Researcher: The target is a heme-binding protein from Actinomycetes, or possibly one domain of it: MTALSQALAIVEHVRTSAEESGLRVSCSVVDAQGHEIVTMRMDRATWFTPGIARVKAQTAAALKRDTSALGALREAFPDLLDQVGEQLSFTPTTLSGGVIHASGVAVGVSGAHPDQDVSLAKGAIAHVLDG

The starting binder is a nanobody: QVQLVESGGGLVQAGASLRLSCAASGSYSSDDEVIMGWYRQAPGKQRELVAAIMMSNGRTNYADSVKGRFTISRDRAKNMVYLQMNSLKPEDTAVYYCNFVLIPRSGYSSSWGQGTQVTVSS

In silico complex, binder last:
Amino acid sequence: MTALSQALAIVEHVRTSAEESGLRVSCSVVDAQGHEIVTMRMDRATWFTPGIARVKAQTAAALKRDTSALGALREAFPDLLDQVGEQLSFTPTTLSGGVIHASGVAVGVSGAHPDQDVSLAKGAIAHVLDG
Amino acid sequence: QVQLVESGGGLVQAGASLRLSCAASGSYSSDDEVIMGWYRQAPGKQRELVAAIMMSNGRTNYADSVKGRFTISRDRAKNMVYLQMNSLKPEDTAVYYCNFVLIPRSGYSSSWGQGTQVTVSS
């Protein structure tokens, strides 16, 4: 399966799962080097959610951690993420919903409650990359 | 799970020194990032960071109120962290809590010690 084919399967899984739960989200998939592969916005997902999903995916890929874990990092080292962001082409986020896989692929979801964003990303990763 | 054992608190006069110790024990992967540190809480105040250290590389951060007076250090082999508190002031009076943050690839966890009282009399 090609990187594009995997990314398309991931966003489709997020779309169908979100629809089943009555949620409207955006989802972005990046490769291990941080290159965006695909970003999907569901019909009626709020206009800014694709951008937030991209930043979540990029952050998870760049720092090799789920974005939910970076809040504790920011609390202990408040300037560190800013310093890392100056070396990146984007500002990292600590918003939940960016999830990294062992292959280095990262998925960002935005538009629902933070726990739901994470569950959608993890479910799609498990189905497509671990299945 | 990680368990934390703190020691070293007490009652001292202003200008004195104390050294706090925290030992972490438990099961976690050597590939995970670990941040250890000390927080404090005075009566009626919110808990605040005092000092933190990244266990992998020794990077430190200090609250402005303690810079130059307090030093955090680590012993990676023993999974211990120390807080040397010099030139203590009455405003340093608080319960000091050891904190252990485990950051694996997915998720994270935070563990806290039971706290040790530091009291600085004028």

Where does it sit?

Modeller: Against a helical stretch of the target bearing Ala69, Ala72, Leu73 and Ala76, flanked by Arg65 and Asp66 on one side and Phe77 and Gln83 on the other. Numbering is sequential along each chain, not by an antibody scheme. Every structure and binding effect we discuss is computed, not measured.

Researcher: Each round is compared with the best design so far, the parent sequence. What do the binder swaps p.Arg59Ile in CDR2 and p.Tyr108Glu in CDR3 do?

Modeller: They are predicted to be tolerated, with no real gain, so the parent stays. Ile59 still meets the target's Phe77 but cannot make arginine's hydrogen bond to Gln83. Glu108 gives up tyrosine's contact with Ser68 and Ala69, stays against Ala72 and hydrogen-bonds to its backbone. That bond may offset these losses and a few elsewhere.

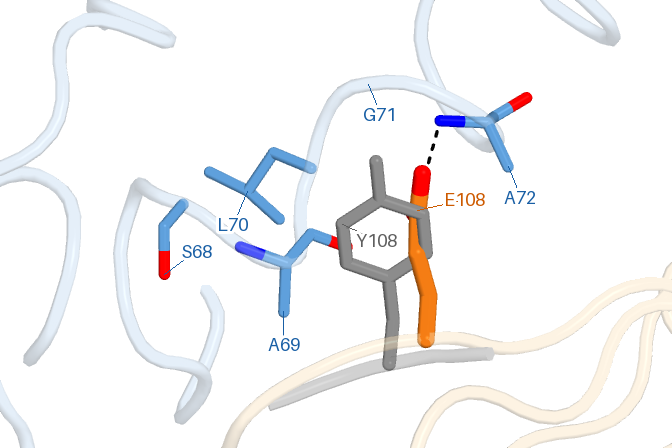
The p.Tyr108Glu swap near target Ser68, Ala69 and Ala72, with the old side chain gray, the new one orange and target residues blue. These views use one predicted model apiece and draw its polar contacts as dashes; the text goes by what most predictions agree on, which may be fewer bonds.

Researcher: What about p.Ile35Ala in CDR1 with p.Ile103Tyr in CDR3?

Modeller: This pair is predicted to be damaging and is dropped. In the parent, Ile35 lies against the target's Leu73, Ala76 and Phe77, and Ile103 against Arg65. The variant cannot be placed reliably. Alanine may leave the hydrophobic patch uncovered, or tyrosine may be too bulky.

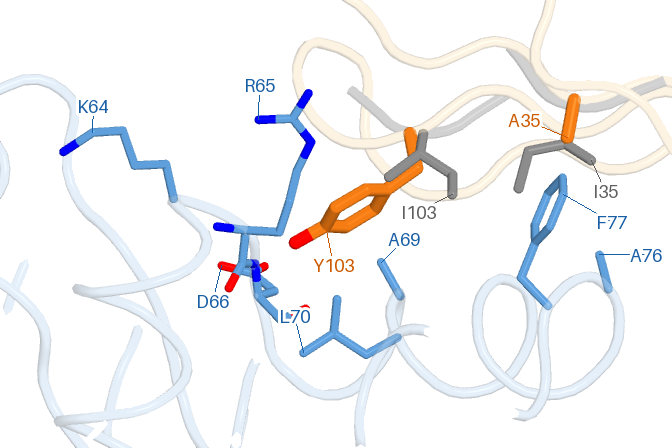
The p.Ile35Ala and p.Ile103Tyr swaps, overlaid on the parent's pose near target Arg65, Ala76 and Phe77.

Researcher: And p.Ile103Asp with p.Arg105Asn, both in CDR3?

Modeller: They are predicted to be damaging, so neither is kept. Ile103 and Arg105 rest on the target's Arg65 and Ala102 respectively, but the variant's position is uncertain. Aspartate might seem a natural partner for arginine, yet the lost nonpolar surface, or asparagine's shorter reach, could matter more.

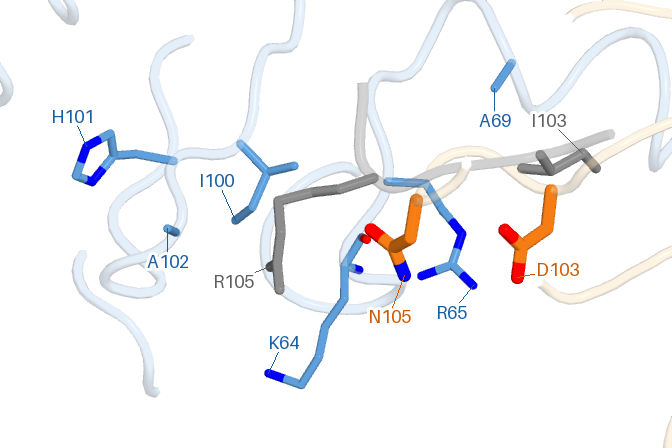
The p.Ile103Asp and p.Arg105Asn swaps, overlaid on the parent's pose near target Arg65 and Ala102.

Researcher: How does p.Asn61Gln in CDR2 fare with p.Ile103Arg?

Modeller: The combination is predicted to be severely damaging and is discarded. The parent's Asn61 hydrogen-bonds to the target's Ala76 backbone and touches Phe77. With no dependable model of the variant, I can only infer that glutamine overshoots that bond, or that Arg103 is repelled by the target's Arg65.

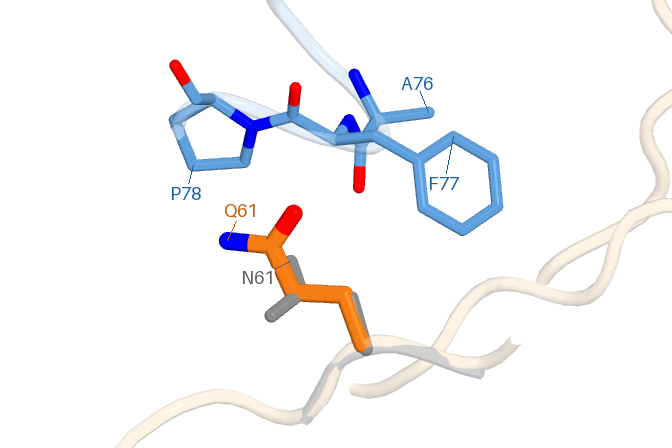
The p.Asn61Gln swap, overlaid on the parent's pose near target Ala76, Phe77 and Pro78.

Researcher: What happens with p.Ser106Gly and p.Tyr108Leu in CDR3?

Modeller: They are predicted to be damaging, and the parent stands. Glycine removes the hydroxyl Ser106 offers near its hydrogen-bond partner, the target's Asp66, and may loosen the loop. Leucine lacks the ring that covers Ser68, Ala69 and Ala72. No convincing placement emerges, and either swap could be responsible.

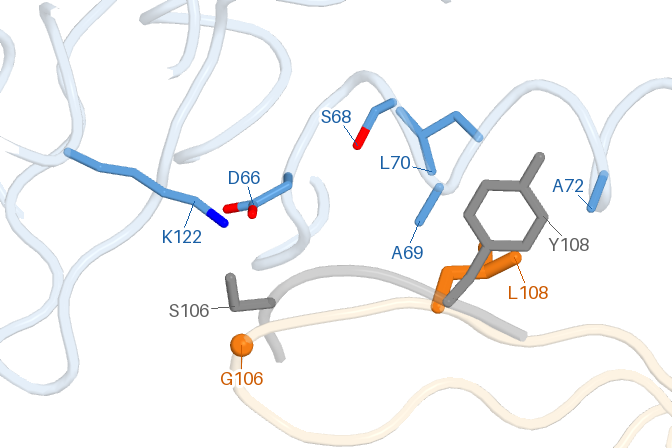
The p.Ser106Gly and p.Tyr108Leu swaps, overlaid on the parent's pose near target Asp66, Ser68, Ala69 and Ala72.

Researcher: Suppose p.Asn61Trp accompanies p.Tyr108Glu?

Modeller: That is predicted to be highly damaging and is rejected. Its binding arrangement is unresolved. Since Glu108 is tolerated alongside Ile59, suspicion falls on Trp61, which puts a large ring where a small amide meets the target's Ala76 backbone. The swap is not tested alone, though.

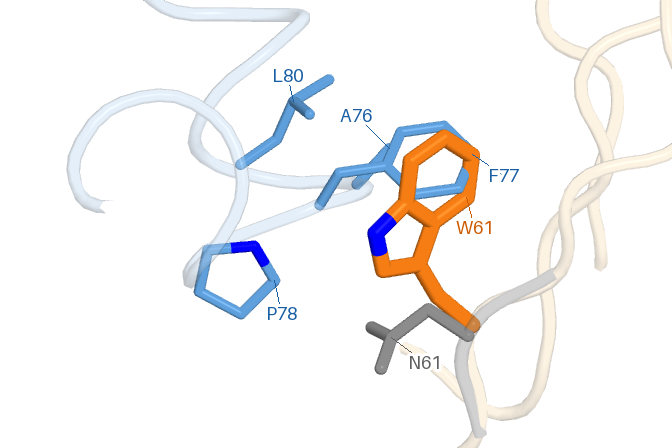
The p.Asn61Trp swap, overlaid on the parent's pose near target Ala76, Phe77 and Pro78.

Researcher: What comes of p.Met54Ile and p.Arg59Tyr, both in CDR2?

Modeller: Together they are predicted to be advantageous, and this becomes the parent sequence. Ile54 keeps methionine's contact with the target's Phe77, while Tyr59 only grazes that ring and lacks the Gln83 bond in this model. The binder's Asp31 gains a backbone hydrogen bond to Arg65, but other contacts disappear. The stiffer isoleucine might help, although the contacts do not clearly explain the gain.

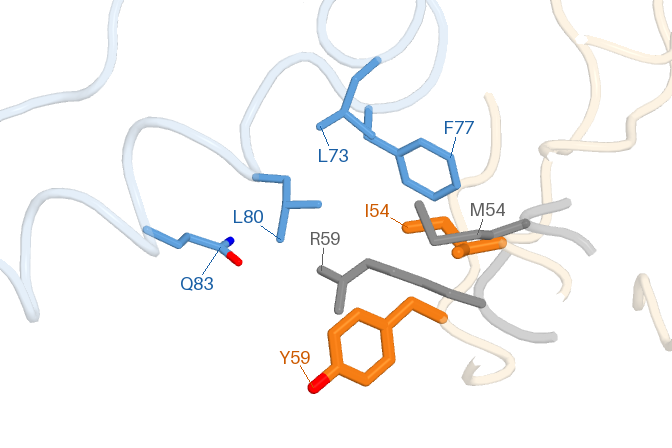
The p.Met54Ile and p.Arg59Tyr swaps near target Leu73, Phe77, Leu80 and Gln83.

Researcher: And p.Pro104Thr alone, in CDR3?

Modeller: It is predicted to be advantageous and is carried forward. Proline's backbone hydrogen bond to the target's Arg65 gives way to faint contact with Arg65 and Ala69. Binder residues Ile103 and Ser106 also lose hydrogen bonds, while Tyr108 gains contact with Gly71. Removing proline's constraint may let the loop settle better, since the benefit is not apparent from the bonds.

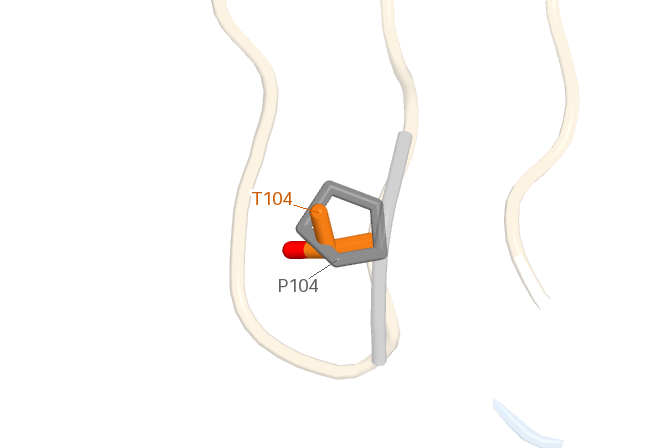
The p.Pro104Thr swap, with no target residue close enough to be drawn.

Researcher: What about p.Tyr59Arg with p.Tyr108Gln?

Modeller: This round is predicted to be tolerated, without improving on the parent, which stays. In the current parent's model, Tyr59 reaches the target's Phe77 and Leu80 and hydrogen-bonds to Gln83. Arginine keeps all but Phe77. Gln108 preserves contact with Ala69, Gly71 and Ala72 and adds backbone hydrogen bonds to the latter two, while binder Ile103 leaves Ala72. The gains and losses may cancel.

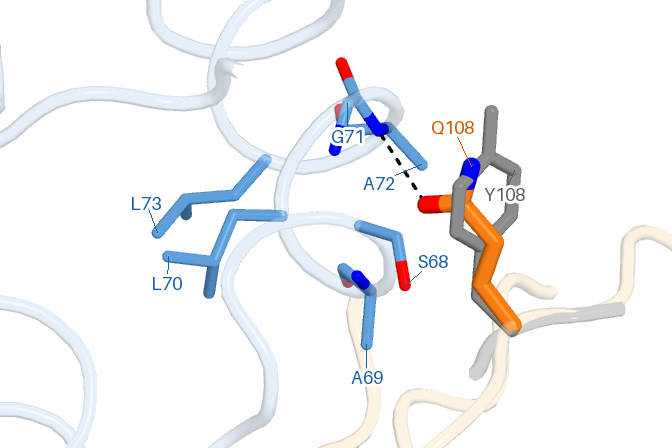
The p.Tyr108Gln swap near target Ala69, Gly71 and Ala72.

Researcher: How does p.Ile35Glu do by itself?

Modeller: It is predicted to be severely damaging, so Ile35 stays. The variant has no trustworthy placement, but the isoleucine it replaces nestles against the target's Leu73, Ala76 and Phe77. A carboxylate there would probably shed water without finding a polar partner, which is costly.

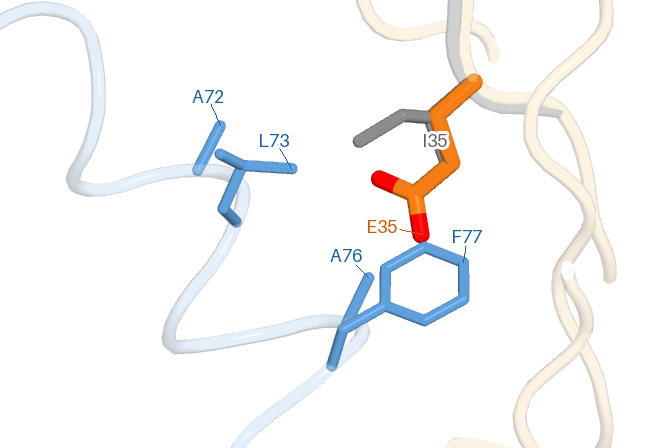
The p.Ile35Glu swap, overlaid on the parent's pose near target Leu73, Ala76 and Phe77.

Researcher: And p.Glu33Ile in CDR1 with p.Asn57Ser in CDR2?

Modeller: The pair is predicted to be advantageous and gives the new parent sequence. Glu33 merely brushes the target's Arg65, whereas Ile33 sits against it, plausibly along the nonpolar part of its side chain. Neither residue at binder position 57 has a persistent contact, and Tyr108 loses Gly71. Ile33 is the more visible explanation, but the swaps are not separated.

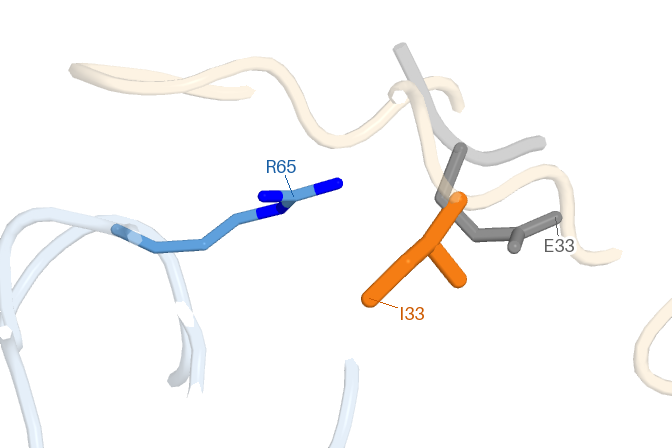
The p.Glu33Ile swap beside target Arg65.

Researcher: What does p.Met36Arg do in CDR1?

Modeller: It is predicted to be tolerated, effectively neutral, and is not adopted. Neither methionine nor arginine engages the target consistently, which probably explains why the added charge matters so little.

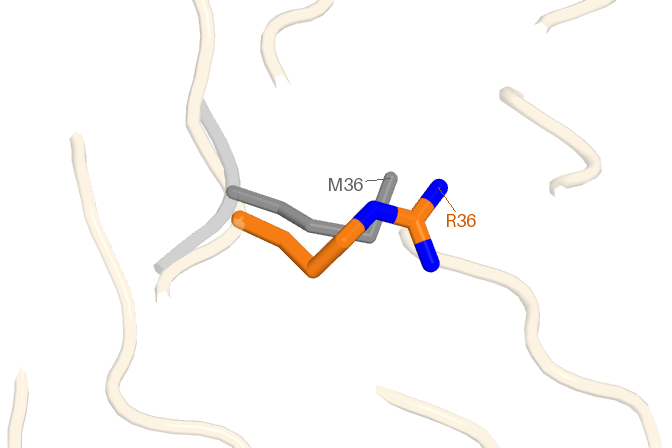
The p.Met36Arg swap, with no target residue close enough to be drawn.

Researcher: And p.Ile35Leu with p.Ser106Thr?

Modeller: These are predicted to be tolerated, leaving the parent in place. Leu35 retains the target's Leu73 and Phe77 but loses Ala76. Thr106 rests against Asp66, where serine only skims Asp66 and Ala69. Leucine's similar size and hydrophobicity appear to preserve the essential fit.

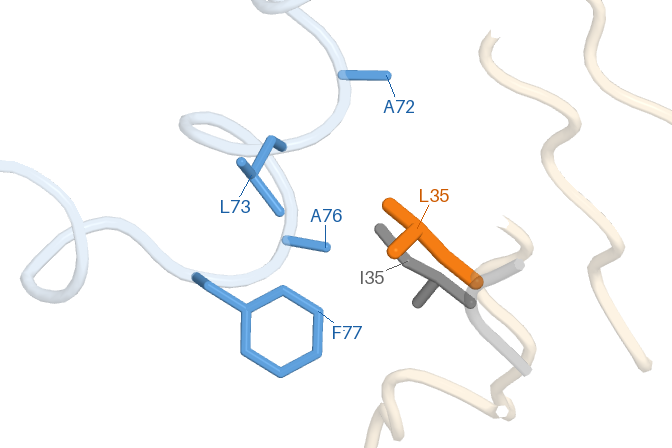
The p.Ile35Leu swap near target Leu73, Ala76 and Phe77.

Researcher: What is the result of p.Ile35Tyr with p.Ile103Trp?

Modeller: They are predicted to be strongly damaging and are set aside. Tyr35 keeps isoleucine's contacts and adds a hydrogen bond to the target's Ala72 backbone. Ile103 by now lies on Ala69, Ala72 and Leu73; tryptophan loses Ala72 but adds Leu70 and Arg65, including a backbone hydrogen bond. The binder's Ile33 loses Arg65, while Leu49 and Asn61 gain contacts. The rings may distort the fit, though the contacts alone do not explain such a drop.

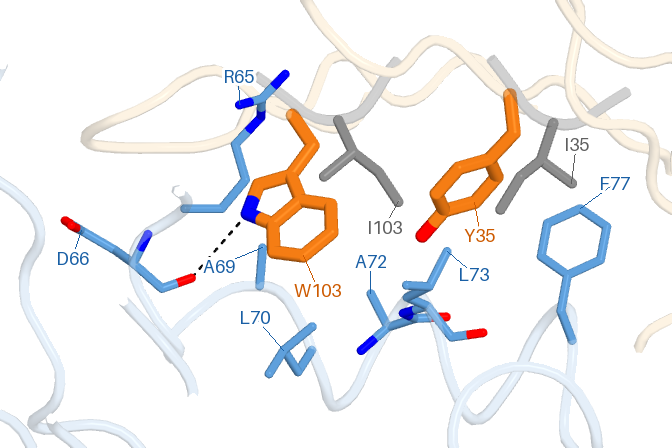
The p.Ile35Tyr and p.Ile103Trp swaps near target Arg65, Ala69, Leu70, Ala72, Leu73 and Phe77.

Researcher: What if p.Met36Arg is joined by p.Ser109Thr in CDR3?

Modeller: The two are predicted to be tolerated, with no advantage, so neither is kept. Both positions lack lasting contact with the target before and after. The binder's Arg105 picks up the target's Ala102, without evident benefit.

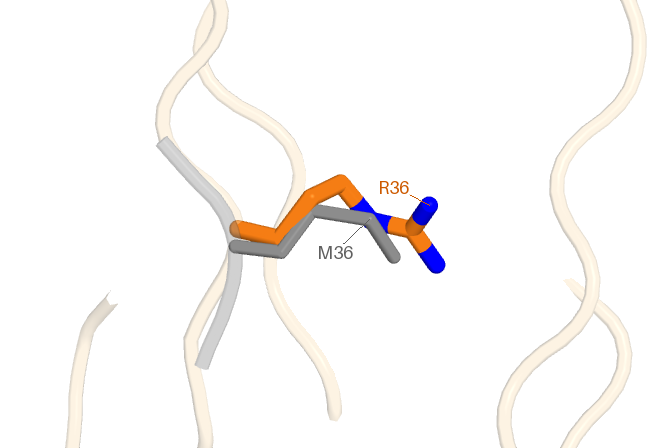
The p.Met36Arg swap, with no target residue near enough to show.

Researcher: How about p.Ile53Phe in CDR2 with p.Tyr108Leu?

Modeller: This is predicted to be very damaging, and the parent remains. Ile53 hardly reaches the target's Phe77, Tyr108 covers Ala69 and Ala72, and the variant cannot be positioned with confidence. Phenylalanine may disturb the nanobody's own packing. Leu108 also appears in an earlier damaging pair, so it is suspect, but never isolated.

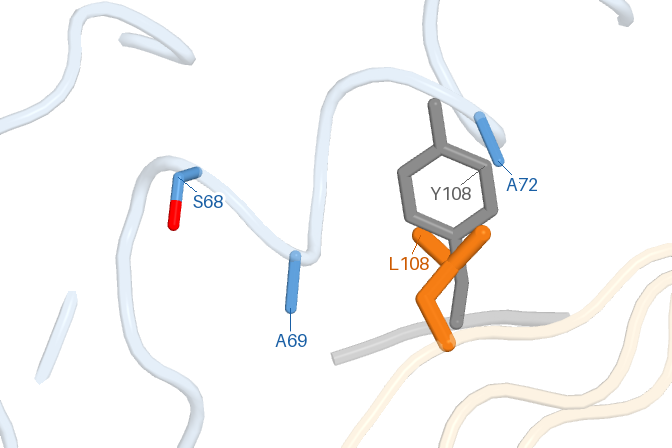
The p.Tyr108Leu swap, overlaid on the parent's pose near target Ser68, Ala69 and Ala72.

Researcher: And p.Tyr59Arg with p.Arg105Trp?

Modeller: The pairing is predicted to be severely damaging and is not retained. Arg59 preserves tyrosine's contacts with the target's Phe77, Leu80 and Gln83. Trp105, however, loses arginine's contact with Ile100 and the main-chain hydrogen bond with Asp66, touching His101 instead. Binder Ile103 also leaves Ala72. As Arg59 is tolerated in an earlier pair, tryptophan is the likelier cause, perhaps by displacing the loop.

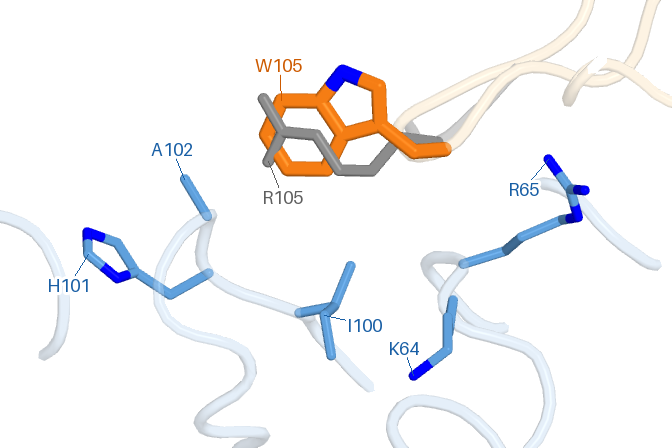
The p.Arg105Trp swap near target Arg65, Ile100, His101 and Ala102.

Researcher: What about p.Ser106Thr with p.Ser109Thr?

Modeller: They are predicted to be tolerated but neutral, so the parent is unchanged. Thr106 again makes firmer contact with the target's Asp66 than serine does, and position 109 still has no stable partner. The extra methyl groups seem to add little.

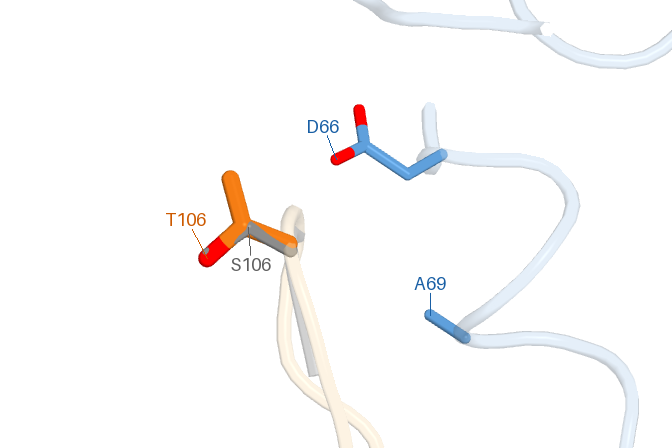
The p.Ser106Thr swap near target Asp66 and Ala69.

Researcher: Which design is best overall?

Modeller: The one carrying p.Glu33Ile, p.Met54Ile, p.Asn57Ser, p.Arg59Tyr and p.Pro104Thr. It is predicted to be far better than the start, with moderate confidence in the modelled interface: QVQLVESGGGLVQAGASLRLSCAASGSYSSDDIVIMGWYRQAPGKQRELVAAIIMSSGYTNYADSVKGRFTISRDRAKNMVYLQMNSLKPEDTAVYYCNFVLITRSGYSSSWGQGTQVTVSS

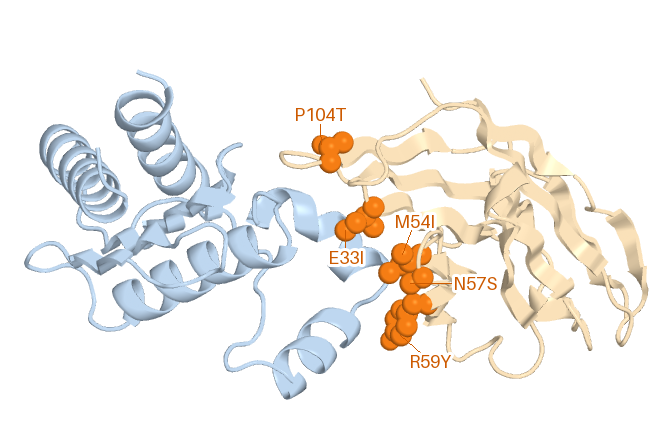
The final complex, with the target pale blue, the binder pale orange and side chains that differ from the start as orange spheres.

Researcher: What does this target want from a binder?

Modeller: The predictions favor medium-sized hydrophobic side chains against its helical face. Binder position 35 suits isoleucine or leucine over the target's Leu73 and Phe77, and Ile103 covers Ala69, Ala72 and Leu73. The binder's Ala52, Ile54, Tyr59 and Asn61 surround Phe77. Asn61 supplies a short amide for the Ala76 backbone, while tyrosine or arginine at 59 can reach Leu80 and Gln83.

At the other end, the favored design sets Ile33 and the Asp31 backbone against the target's Arg65, and Arg105 against Asp66 and Ile100. Threonine is preferred to proline at binder position 104. Tyr108 covers the target's alanines, though glutamine and glutamate, which bond to the nearby backbone, are tolerated in pairs.

The clearest thing to avoid is a negative charge at binder position 35. Alanine or tyrosine there, replacements for Asn61, Ile103 or Arg105, phenylalanine at 53, glycine at 106 and leucine at 108 also warrant caution, although that evidence comes only from paired swaps. Extra contacts do not reliably improve predicted binding when they come with bulky rings.